Side-chain swaps in a minibinder against Csm2

Target, the CRISPR system Cms protein Csm2 from Cyanophyceae: MVGQPSSSSKLNRPVPRPSPTPSSSAEVNEKRPNTQIGSPQAKTQHRKNDTGDIVEEIIATIQNLKGGLQTYPIRDLVRHAQAFGPYLRNQRPSLETNQIRKFLDAVNQIKAKSLKGNSFAEIEVDIVLLKPKLAYSAARQSAIKALSKVISEAIDKVTTVEDFKRLVQLLEAIIAYHKAEGGK

Starting binder, 67 residues: NSSSKNERKMELAMAFIGFFEPFLNLLEYLDSSPDSEDVREAKRRVDRIMDRAFDALDAALERIDRQ

The site is a helical surface of Csm2, where Val125, Leu129, Pro132, Ala135, Tyr136 and Ala139 form a largely nonpolar strip bordered by Glu124, Lys133 and Arg140. Binder helix 1 runs along the strip, and helix 2 meets it mainly around Tyr136. All swaps are in the binder, and residues numbered above 100 always belong to the target. Every structure and binding outcome here is a computational estimate, and none has been measured.

1. Following Phe16→Leu and Asp51→Ala, the complex shows impaired predicted binding relative to the start. On helix 1, Phe16 grazes Leu129 and Pro132, whereas leucine makes no lasting contact. On helix 2, alanine gives up Asp51's hydrogen bond to Tyr136 and salt bridge to Arg140. Binder Phe20 also leaves Tyr136. Neither swap can be singled out, and both are dropped.

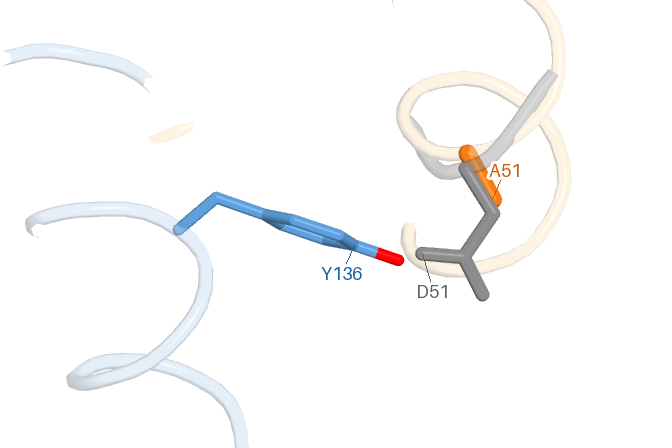
Asp51→Ala beside target Tyr136, with the old side chain overlaid in gray, the new one in orange and the target in blue. Dashes in these pictures mark polar contacts in a single prediction; the text goes by what most predictions agree on, which may be fewer bonds.

2. Between the starting design and the Asp51→Ile candidate, neither is predicted to bind appreciably better. Isoleucine loses both polar links and only brushes Tyr136, while binder Asp47 now hydrogen-bonds that tyrosine through its side chain instead of its backbone. Asp51's links therefore seem dispensable or replaceable. The start remains the working design.

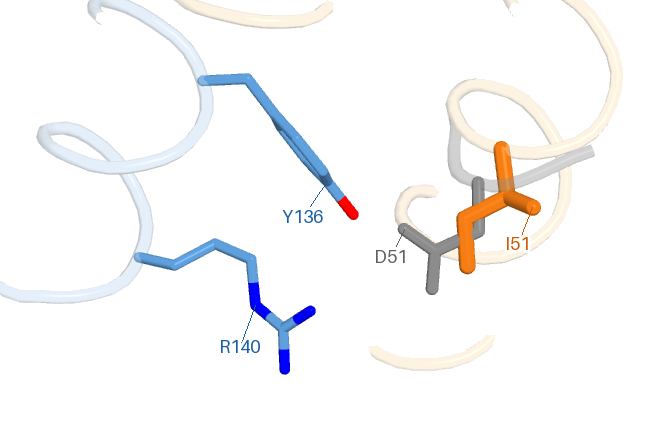
Asp51→Ile with target Tyr136 and Arg140.

3. For Asp47→Glu, the computed effect on binding is strongly favorable. This helix 2 residue keeps its backbone hydrogen bond to Tyr136 and now rests against Arg140, plausibly because an extra methylene extends the acid toward that positive side chain. Binder Met10, Ile17 and Leu24 gain contact with Val128, Pro132 and Tyr136, respectively. Glu47 is carried forward.

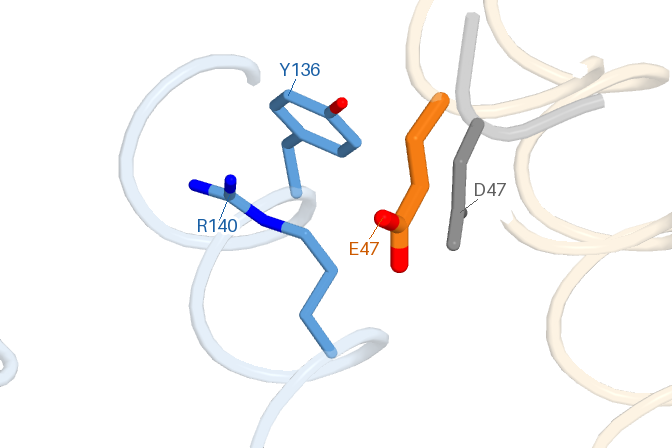
Asp47→Glu with target Tyr136 and Arg140.

4. After Phe23→Tyr and Met50→Ile, modelled binding improves. Position 23 on helix 1 has no stable target contact with either ring, while position 50 on helix 2 meets Tyr136 before and after. The binder shifts, and its Ile17 and Leu24 lose their newly gained contacts. The more rigid isoleucine may suit Tyr136, but the contacts do not explain the gain. Both swaps are kept.

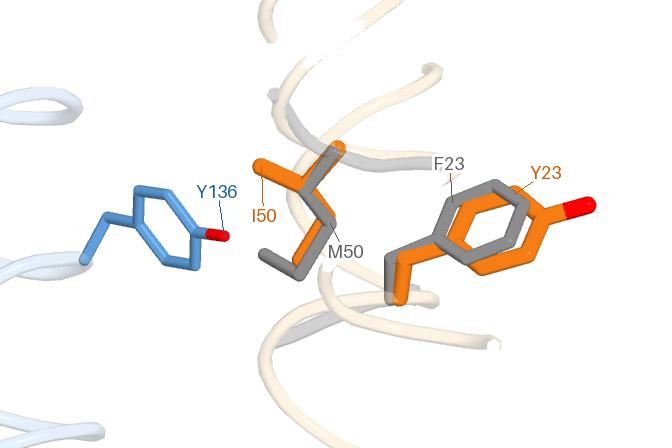
Met50→Ile and Phe23→Tyr with target Tyr136, the old binder overlaid on the new pose.

5. Of the working design and the candidate with Ala15→Glu and Asp31→Asn, the better predicted binder is the candidate. On helix 1, position 15 stays off the target. Asp31 only skims Ala139, whereas asparagine, whose amide can donate a hydrogen bond, bonds to its backbone. Binder Glu28 also gains packing against Ala139 and a salt bridge to Lys145. These links may account for the gain, though neither swap is isolated. Both are kept.

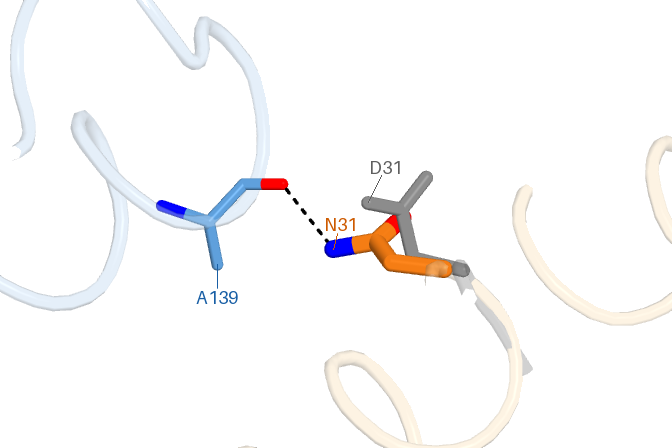
Asp31→Asn with target Ala139.

6. The expected effect of Ser2→Gln on binding is essentially null. Near the start of helix 1, the longer glutamine lies against Glu122, which serine hardly reaches, and binder Asn6 picks up Ala121. Extra contact at this edge appears to add little, so Ser2 stays.

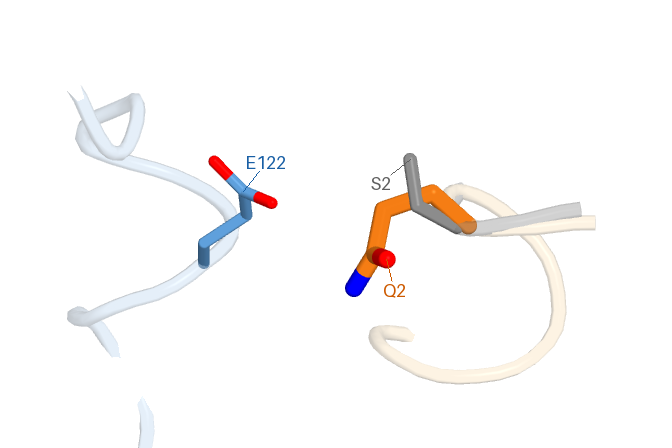
Ser2→Gln with target Glu122, the old binder overlaid on the new pose.

7. Following Glu28→Tyr and Ile50→Phe, predicted binding is severely impaired. Tyr28 still touches Ala139 but lacks the charge for the Lys145 salt bridge. Phe50 remains against Tyr136, while binder Asp51 stops packing there. A bulky ring at 50 may disturb the fit around that tyrosine, although the paired swaps leave the cause open. Neither is kept.

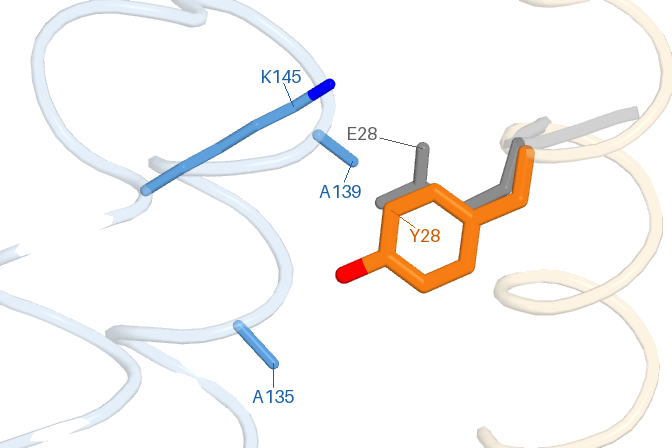
Glu28→Tyr with target Ala135, Ala139 and Lys145.

8. Set against the candidate with Phe20→Trp and Leu24→Ile, the working design is the better predicted binder. In the middle of helix 1, Phe20 spans Pro132 and Tyr136, whereas tryptophan covers Leu129 and Pro132. Position 24 moves from Ala135 to Tyr136, and binder Phe16 loses Pro132 as Ile17 gains it. Both replacements are hydrophobic, which suggests a problem of shape. They are dropped.

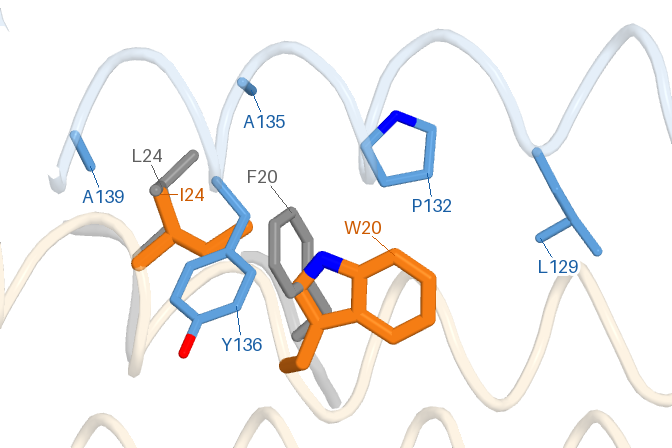
Phe20→Trp and Leu24→Ile with target Leu129, Pro132, Ala135, Tyr136 and Ala139.

9. For Met10→Ile with Glu47→Arg, the modelled effect on binding is unfavorable. Met10 on helix 1 stretches across Glu124, Val125 and Val128, but the shorter isoleucine merely grazes Val125, and the binder shifts. Arg47 retains Glu47's contacts while putting a positive charge beside Arg140. Lost packing, repulsion or both could be responsible. The working design stands.

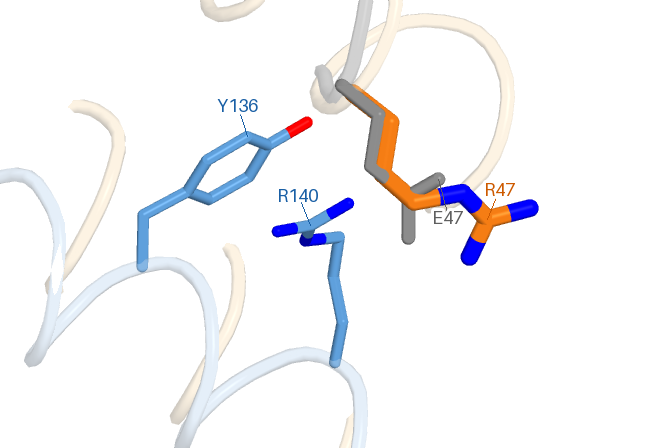
Glu47→Arg with target Tyr136 and Arg140.

10. With Met10→Tyr and Asp51→Phe, the complex shows weaker computed binding. Tyr10 holds Glu124 and Val125 but misses Val128, perhaps because a rigid ring cannot follow the surface as methionine does. Phe51 loses Asp51's hold on Tyr136, the binder moves, and its Glu47 backbone no longer bonds to that tyrosine. Both swaps are set aside.

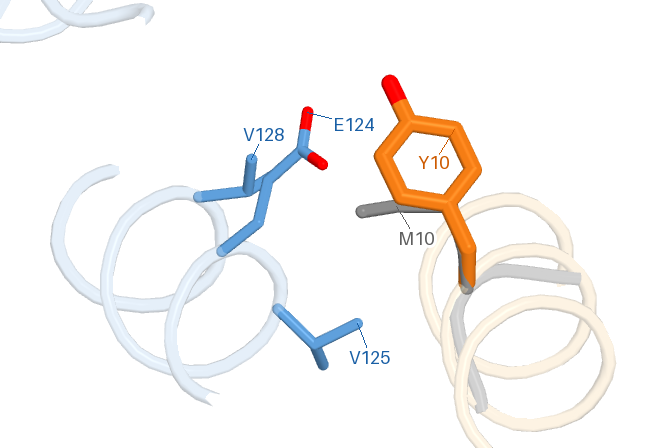
Met10→Tyr with target Glu124, Val125 and Val128.

11. Between the working design and the candidate with Lys9→Tyr and Ile17→Phe, predicted binding favors the working design. On helix 1, position 9 meets Val125 either way. Phe17 packs against Val128, Leu129 and Pro132, where isoleucine makes only glancing contact. However, binder Asn6, Met10 and Ala13 lose Glu122, Glu124 and Leu129, respectively, so the added bulk may unseat neighbors. Neither swap is kept.

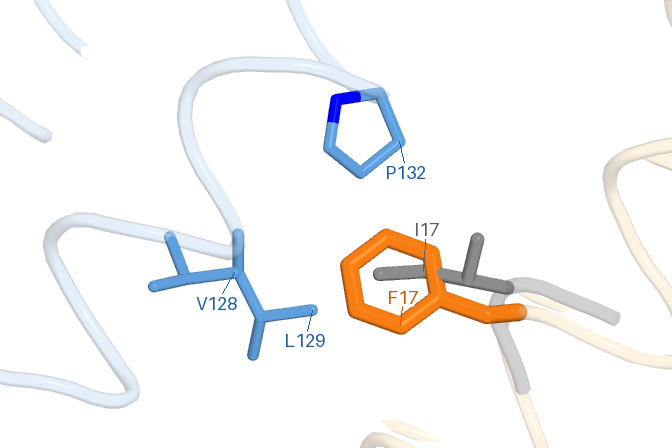
Ile17→Phe with target Val128, Leu129 and Pro132.

12. Ile50→Leu with Phe54→Met has an unfavorable predicted effect on binding. Leucine preserves the Tyr136 contact at position 50. One turn along helix 2, Phe54 covers Pro132, Lys133 and Tyr136, while methionine reaches only Tyr136. The broad aromatic face is probably missed, despite some new packing from helix 1, though leucine may contribute too. The working design is unchanged.

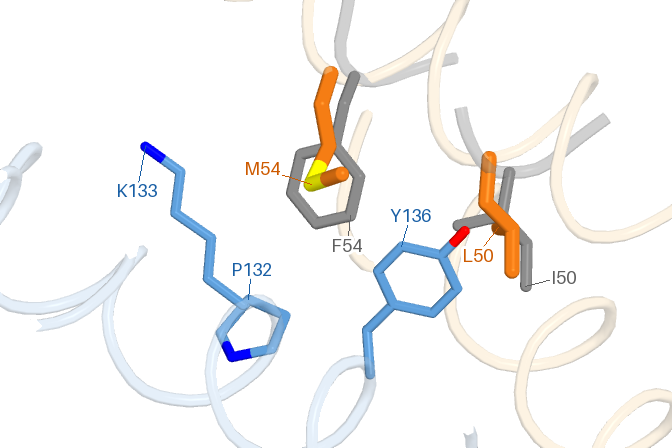
Phe54→Met and Ile50→Leu with target Pro132, Lys133 and Tyr136.

13. After Ala13→Leu and Phe16→Val, modelled binding weakens. On helix 1, Leu13 adds Val125 and Val128 to alanine's contact with Leu129, but Val16 falls short of Pro132, which Phe16 covers. The binder resettles, and its Phe20 loses both Pro132 and Tyr136. Moving bulk along the helix seems to cost central packing. Both swaps are dropped.

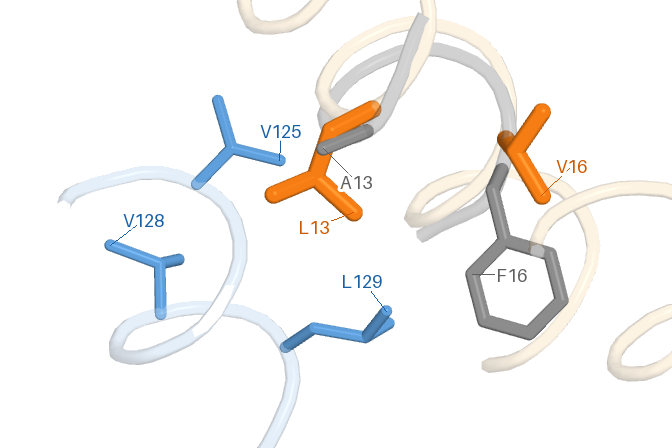
Ala13→Leu and Phe16→Val with target Val125, Val128 and Leu129, the old binder overlaid on the new pose.

14. Of the working design and the candidate with Met14→Arg and Asn31→Gln, neither is clearly the better predicted binder. Position 14 on helix 1 loses a faint contact with Val128. Gln31 preserves the hydrogen bond to the Ala139 backbone and adds packing there. Binder Glu28 loses Ala139 and its Lys145 salt bridge, suggesting that the bridge is not essential. The working design stays.

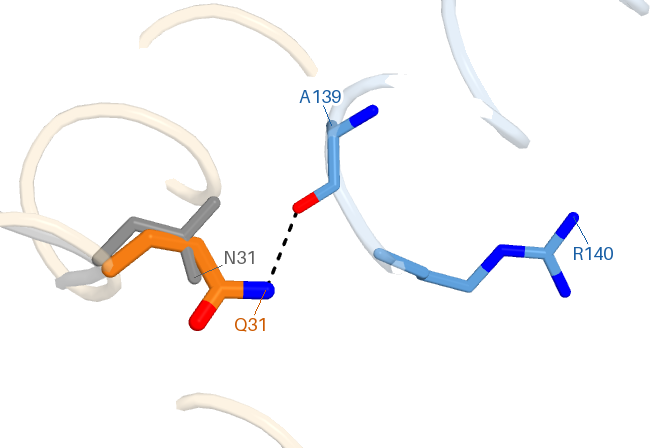
Asn31→Gln with target Ala139 and Arg140.

15. For Leu24→Trp with Glu28→Met, the computed effect on binding is unfavorable. Tryptophan extends beyond leucine's Ala135 contact to Tyr136, Ala139 and the target's Pro20. Met28 keeps Ala139 but loses the salt bridge. The binder shifts, and its Lys9 gains polar links to Glu122 and Asp126, while its Met10, Phe16 and Phe20 lose Glu124, Pro132 and Tyr136, respectively. The losses apparently outweigh the gains, and neither swap is kept.

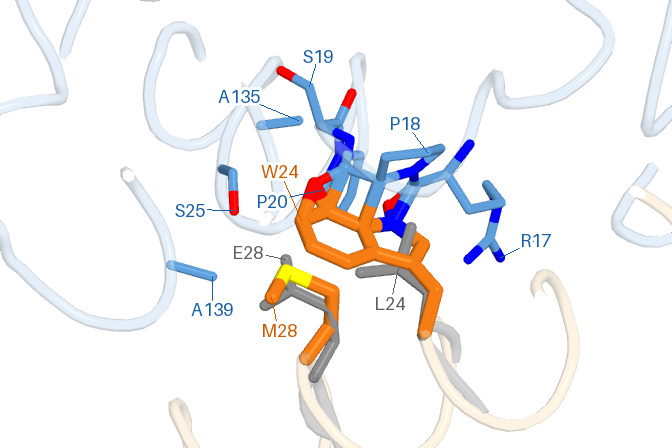
Leu24→Trp and Glu28→Met with target residues including Pro20, Ala135 and Ala139, the old binder overlaid on the new pose.

16. Following Met10→Val and Ile50→Tyr, predicted binding falls sharply. The short valine keeps Val125 but loses Glu124 and Val128. Tyr50 still meets Tyr136, and binder Phe16 leaves Pro132. As in candidate 7, a ring at 50 accompanies a large loss, suggesting a poor fit, though that swap is never tested alone. Both swaps are dropped.

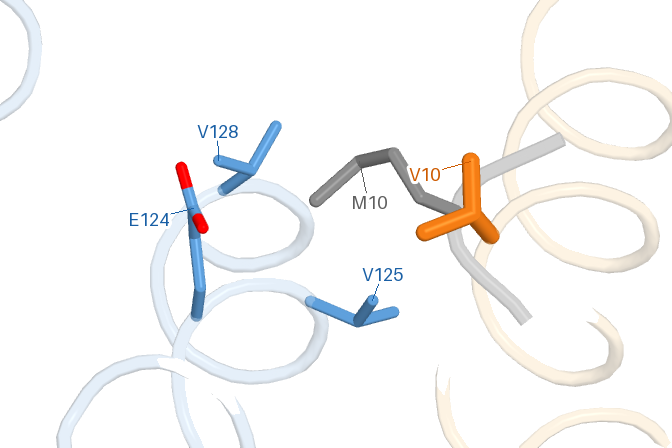
Met10→Val with target Glu124, Val125 and Val128.

The best design overall is candidate 5, which carries Ala15→Glu, Phe23→Tyr, Asp31→Asn, Asp47→Glu and Met50→Ile. It is predicted to bind far better than the start, and its interface is modelled with confidence.

Final binder: NSSSKNERKMELAMEFIGFFEPYLNLLEYLNSSPDSEDVREAKRRVERIIDRAFDALDAALERIDRQ

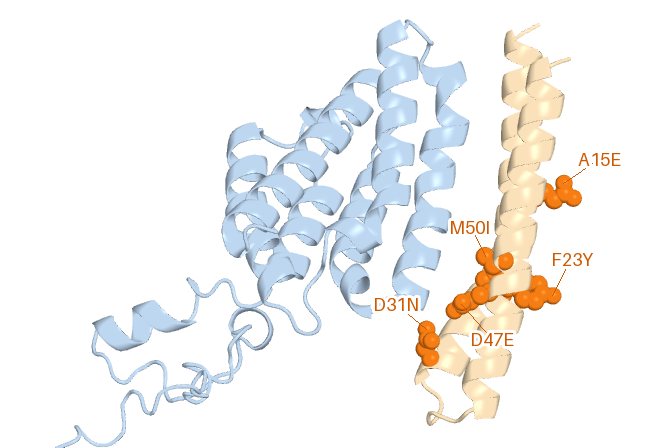
The final complex, with the target in pale blue, the binder in pale orange and side chains that differ from the start as orange spheres.

The predictions favor a binder that follows Csm2's nonpolar strip closely and surrounds Tyr136. On helix 1, that means a long, flexible Met10 over Val125 and Val128, a small Ala13 against Leu129, aromatic Phe16 and Phe20 around Pro132, and aliphatic Leu24 and Leu27 toward Ala135 and Ala139. An amide at 31 can bond to the Ala139 backbone. On helix 2, they favor Ile50 and Phe54 against Tyr136, and glutamate at 47 beside Arg140, the only gain traced to a single swap. The polar links of binder Asp51 and Glu28 appear more negotiable.

The cautions all come from paired swaps, so they are less certain. The predictions disfavor aromatic rings at 50 most strongly, followed by branched or rigid replacements at 10, loss of the rings at 16 or 54, and positive charge at 47. They also disfavor extra bulk at 13, 17, 20 or 24, where new contacts come with the loss of existing ones.